A serine in an Asp-Ser-Leu motif is the landmark of this site, the position at which acyl carrier proteins typically bear their phosphopantetheine arm. The target was an acyl carrier protein from Actinomycetes, possibly one domain of a longer chain, and the binder was a 126-residue nanobody. All structures and outcomes here were computed, not measured in an assay.

Target: MGGTLARLLADVAHVDEVPLDSHFFHDLGADSLVMAHFCARVRKRPDLPSVSMRDIYRHPTIRDLTAA

Starting nanobody: EVQLVESGGGLVQPGGSLRLSCAASGRTFSDYGMAWFRQAPGQEREFVAGISWSGGSTLYADSVRGRFTNSRDNSKNTLYLQMNSLRAEDTAVYYCAAIAIDLTEYFGDPELVEYWGQGTLVTVSS

The two are predicted to dock like this:
């Protein structure tokens, strides 16, 4: 699950890789719009749990999202 | 996850009124900005109205401003569209949408829609 989320975010953010402990805003340098696109893309995947922007703000790494 | 179900569509005469409802189930409704889109036959889906998480900010397409009122009741997980002074060009399937980002300037971007409803048909005809 975490690896799939990380690959999807890498695609949305146009980067090669997203480490599981990389902070979306501070480390990855994403902004709210990029993360909103990520949430919308995750929703289109039936194999992934839904993610909202509140989830992103509260759990700002892939590892934190999957633990939540 | 969120499921969105629209209701209230139907046949109405020009100048008439309808109130659409969108019932949300699942995760916290208040986590999302909400919008109405519509699609007439042979047309692309277009933005109609958007409303922020709290209900404090609204945005309307120029074609409906002054005639339509978008509102939400977070205690009932329901989004409403009051449509007044209806015209033939308002004929469309109306879709409820939950928007991934709560910035009104982006409510019109369907790529930021996280959840779509199934649609409810509104026909304005004499």

Numbering runs sequentially along each chain, not by an antibody scheme. In the starting model, the nanobody's CDR3 lay against the target's helical S32, L33, A36 and H37, while CDR1 formed salt bridges with target R54 and D55. Each candidate was made from, and compared with, the best design so far.

## Candidate 1: A100M and Y106F

In CDR3, A100 rested against target A36, and Y106 against target L33. Together, A100M and Y106F reduced predicted affinity. No reliable pose emerged, and neither mutation could be blamed individually.

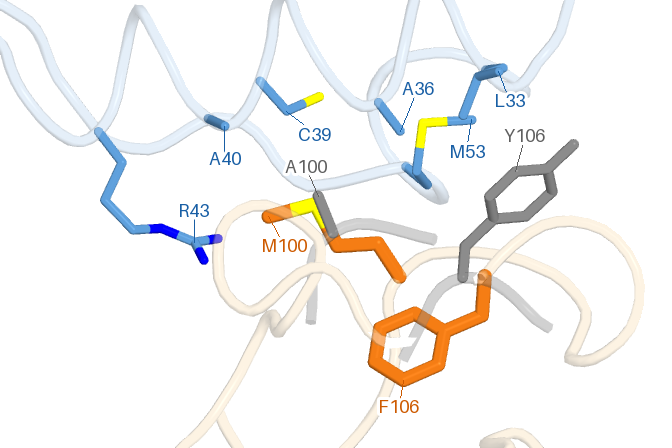
A100M and Y106F near target L33, A36 and M53, with old side chains gray, new ones orange and target residues blue. Each close-up shows one of several predicted models, with close polar atoms joined by dashes; the text follows the consensus of the predictions, so the two can differ.

## Candidate 2: G108Y

G108 in CDR3 had no lasting contact with the target. When G108Y was introduced, predicted binding held steady. The model could not place this candidate with confidence, and it was not kept.

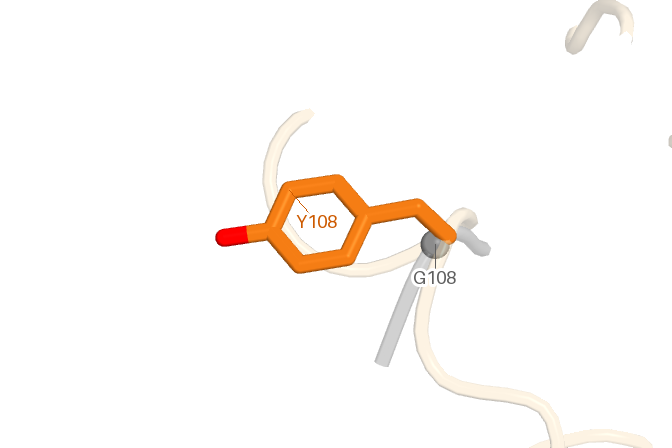
G108Y, with no target residue near enough to draw.

## Candidate 3: D109L

D109 in CDR3 only grazed target H37. With D109L, predicted binding went down. The pose was uncertain, and losing so light a contact did not explain the decline.

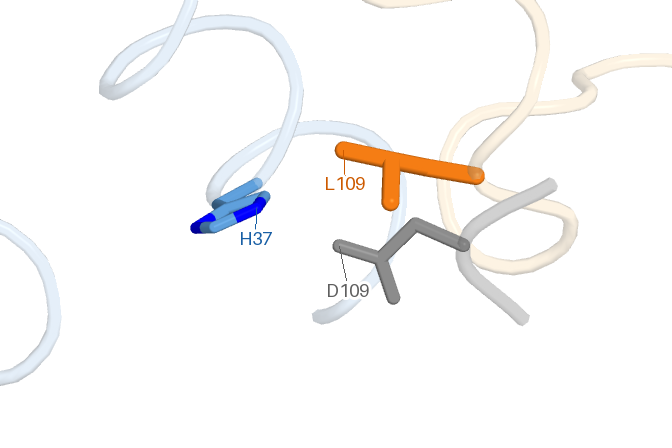
D109L beside target H37.

## Candidate 4: Y106T

The ring of Y106 lay against target L33. The Y106T substitution enhanced predicted affinity and was carried forward.

Threonine only brushed L33, and the nanobody shifted. Its I101 reached target M53, its E114 met target S52, and its E111 gained a backbone hydrogen bond to target R43. Lost were the salt bridge from R27 to target D55 and the packing of D31 on target R54 and A100 on target A36. The smaller side chain probably let CDR3 settle differently.

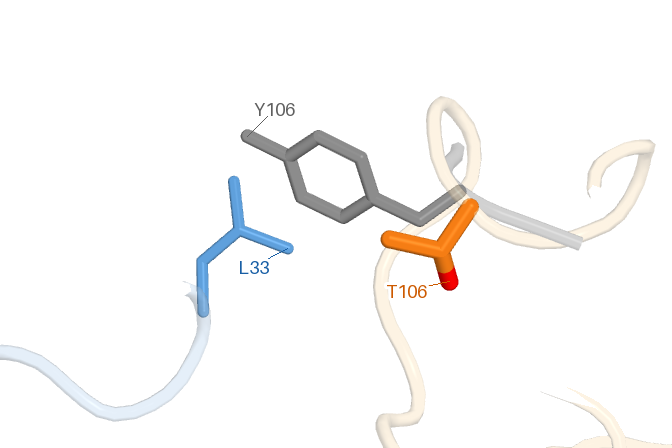
Y106T beside target L33.

## Candidate 5: Y32R

In the shifted pose, Y32 of CDR1 had no persistent target contact. When Y32R was introduced, predicted binding improved, and the mutation was kept. Arginine made no steady contact either, but the nanobody's I101 regained packing against target L33, suggesting an indirect effect.

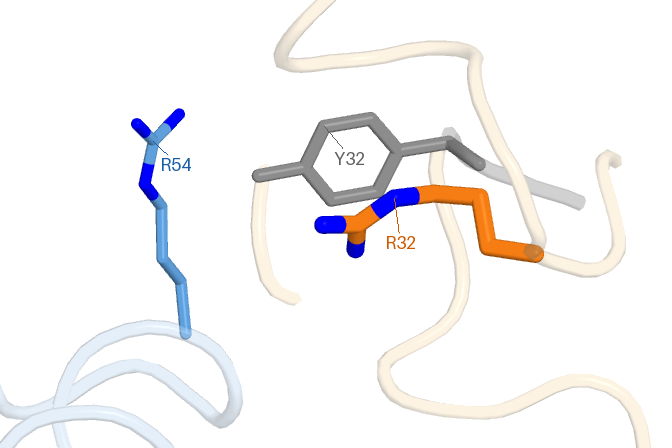
Y32R near target R54.

## Candidate 6: A100F and L112H

A100 now skimmed target A36 and M53, while L112 in CDR3 sat against target A36 and H37. With A100F and L112H, predicted binding fell sharply. No dependable pose remained. Crowding at 100, added polarity at 112, or both could have been responsible.

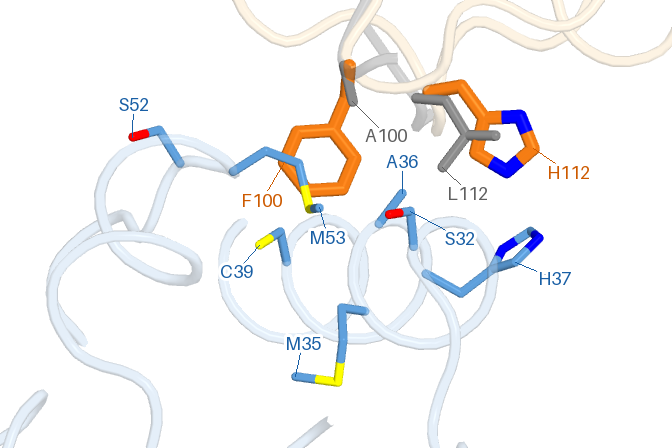
A100F and L112H overlaid on the earlier pose, near target A36, H37 and M53.

## Candidate 7: I101R

I101 nestled among target S32, L33, A36 and M53. The I101R substitution greatly reduced predicted affinity. The model found no convincing pose, probably because this largely nonpolar patch offered nothing to compensate a buried charge.

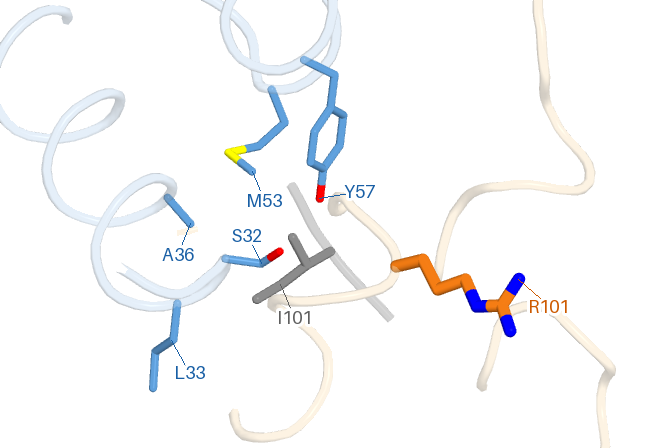
I101R overlaid on the earlier pose, among target S32, L33, A36 and M53.

## Candidate 8: A100G and I101L

A100 lay at the edge of the patch that I101 filled, lightly touching target A36 and M53. When A100G and I101L were introduced, predicted binding improved greatly, and both were carried forward.

Leucine kept all of isoleucine's partners, glycine just grazed M53, and the nanobody's R27 came to rest against target R54. Removing a methyl group and moving the neighboring branch point may have allowed a closer fit, but the two contributions could not be separated.

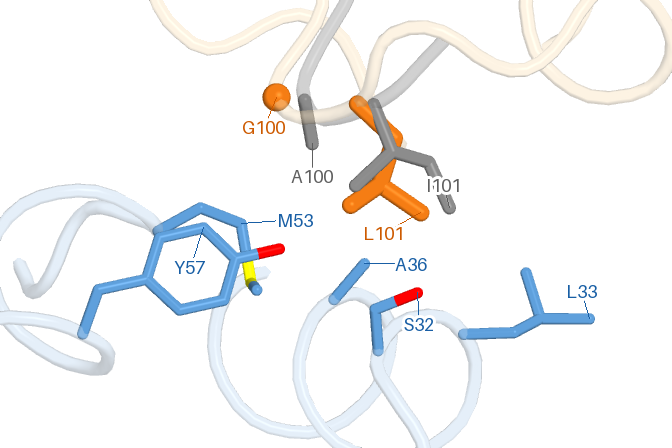
A100G and I101L beside target S32, L33, A36, M53 and Y57.

## Candidate 9: T106W

T106 made only glancing contact with target L33. With T106W, predicted binding dropped steeply.

Tryptophan packed against L33, but the nanobody's L101 lost target M53, and its R32 approached the similarly charged target R54. As with the original tyrosine, a large ring here seemed to keep residue 101 away from M53. A local gain in contact evidently came at a cost elsewhere.

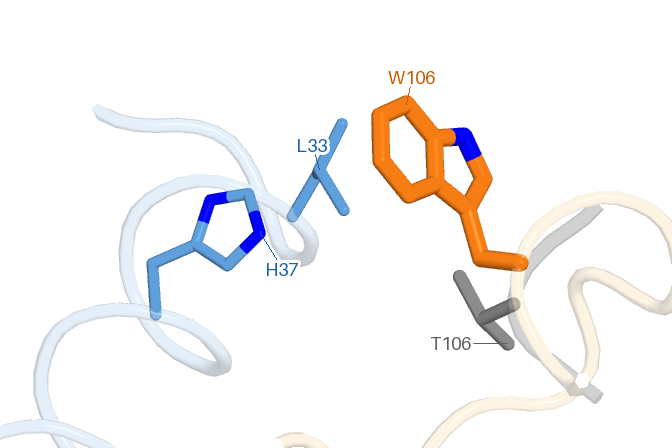
T106W beside target L33 and H37.

## Candidate 10: L112K

L112 covered target A36 and H37. The L112K substitution strongly reduced predicted affinity. No trustworthy pose was found. Lysine probably suited this helical face poorly, replacing a compact hydrophobic group with a positive charge near target R43.

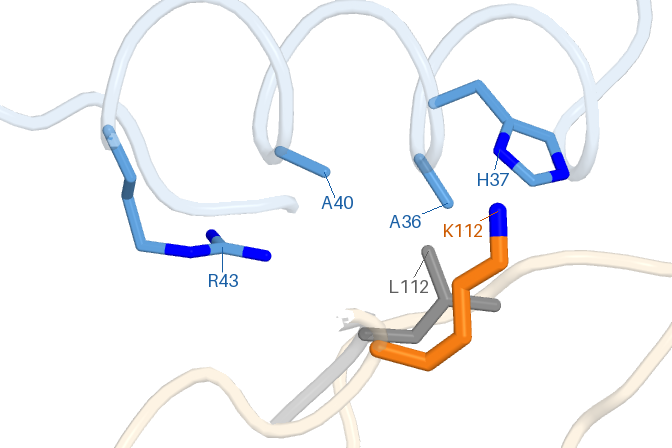
L112K overlaid on the earlier pose, near target A36, H37, A40 and R43.

## Candidate 11: E114D

E114 in CDR3 lay against the target's loop residue S52 and hydrogen-bonded to the backbone of target M53. When E114D was introduced, predicted binding declined sharply.

Aspartate preserved both interactions and added a salt bridge to target R43, so the contacts did not explain the loss. The shorter side chain may have reached the backbone only with strain.

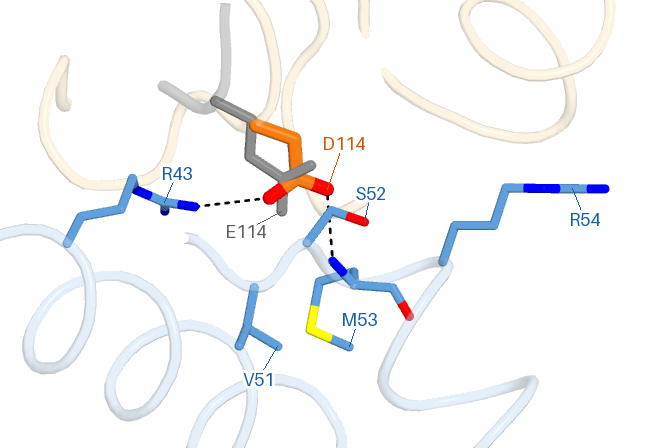
E114D near target R43, S52 and M53.

## Candidate 12: L112T and Y115S

L112 packed against target A36 and H37, whereas Y115 in CDR3 scarcely touched target S52. With L112T and Y115S, predicted binding went far down. The pose was unresolved. Less hydrophobic cover at 112 was a plausible cause, although Y115S may have contributed.

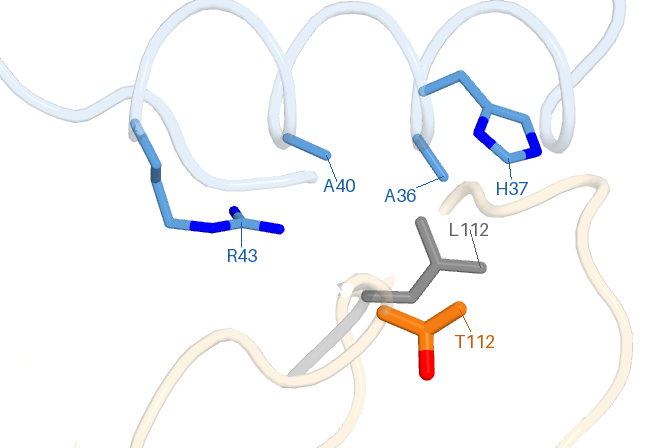
L112T overlaid on the earlier pose, near target A36, H37, A40 and R43.

## Candidate 13: G100T and L112N

G100 brushed target M53, and L112 lay on target A36 and H37. The G100T and L112N substitutions greatly reduced predicted affinity. The model again gave no secure pose. The result fitted a preference for little bulk at 100 and a nonpolar group at 112, without isolating either.

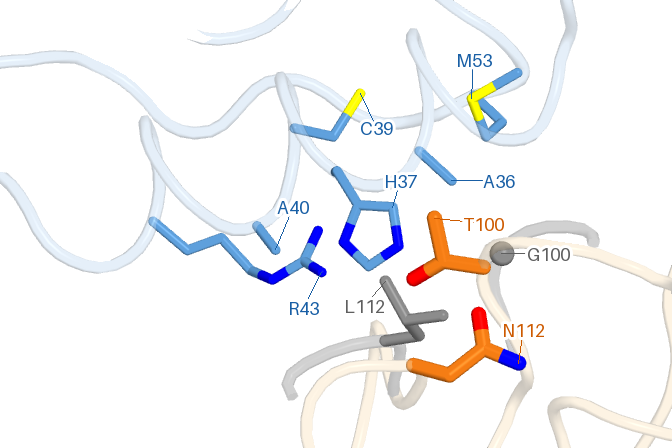
G100T and L112N overlaid on the earlier pose, near target A36, H37 and M53.

## Candidate 14: R27L

R27 in CDR1 lay against target R54 despite their shared positive charge. When R27L was introduced, predicted binding declined.

Leucine made no lasting target contact, although the nanobody's E111 gained packing on target K44. Arginines can stack against each other, and that contact may have outweighed the repulsion.

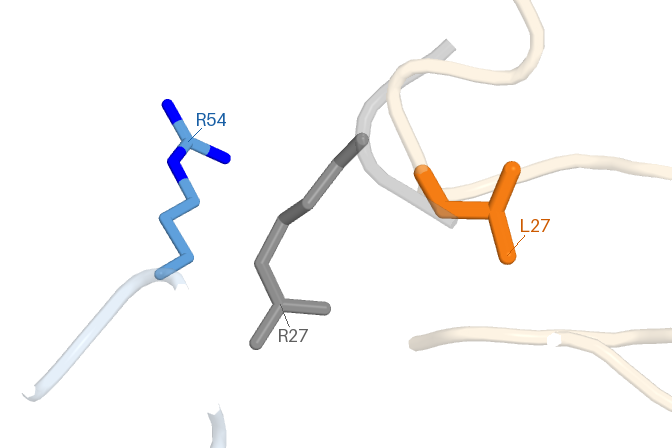
R27L near target R54.

## Candidate 15: E111D

E111 in CDR3 made a backbone hydrogen bond to target R43 and a salt bridge with target K44. With E111D, predicted binding stayed about the same, and the mutation was not adopted.

Aspartate retained both interactions, though the nanobody's R27 no longer packed on target R54. Either acidic side chain apparently sufficed to meet the flexible lysine.

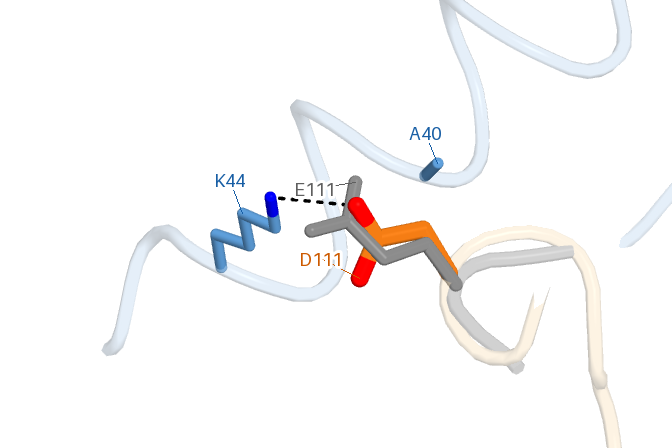
E111D near target A40 and K44.

## Candidate 16: V113R

V113 in CDR3 lightly touched target R43. The V113R substitution markedly reduced predicted affinity. No reliable pose was obtained. Repulsion from R43, or disturbance of the adjacent L112 and E114, could have been the cause.

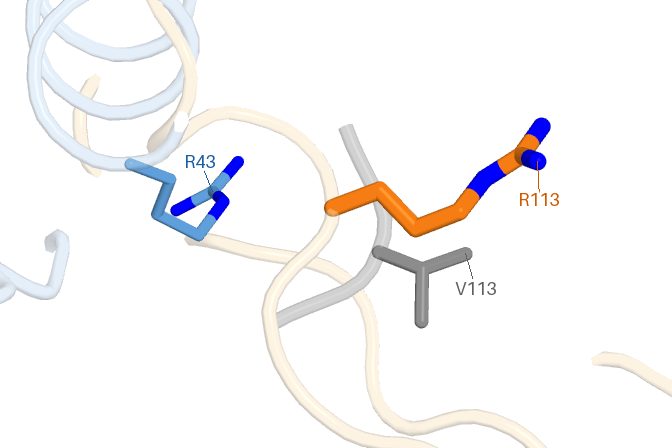
V113R overlaid on the earlier pose, near target R43.

## The resulting design

Candidate 8 was the best overall, carrying Y32R, A100G, I101L and Y106T. Its predicted binding was far better than that of the starting nanobody, and its interface was modelled with confidence.

Final nanobody: EVQLVESGGGLVQPGGSLRLSCAASGRTFSDRGMAWFRQAPGQEREFVAGISWSGGSTLYADSVRGRFTNSRDNSKNTLYLQMNSLRAEDTAVYYCAAIGLDLTETFGDPELVEYWGQGTLVTVSS

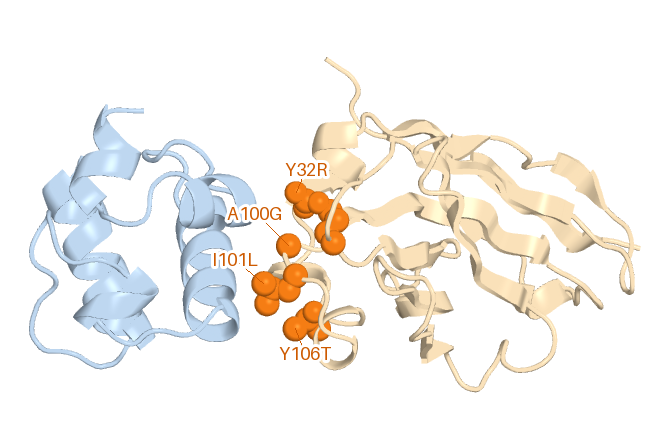
The final complex, with the target pale blue, the nanobody pale orange and the side chains changed from the start as orange spheres.

## What the target wanted

The predictions favored two hydrophobic anchors in CDR3: L101 among target S32, L33, A36 and M53, and L112 on target A36 and H37. Around them, they favored glutamate specifically at 114 for the backbone of target M53, and either acid at 111 for target K44. In CDR1, arginine was preferred to leucine at 27, against target R54, and to tyrosine at 32, apparently for indirect reasons.

Small residues were favored beside the anchors: threonine at 106 and glycine at 100, the latter tested only together with leucine at 101. The predictions argued against positive charge at 101, 112 or 113, large rings at 106, leucine at 109 and a shortened acid at 114. Polar residues at 112 and bulkier ones at 100 also fared poorly, though only in paired mutations.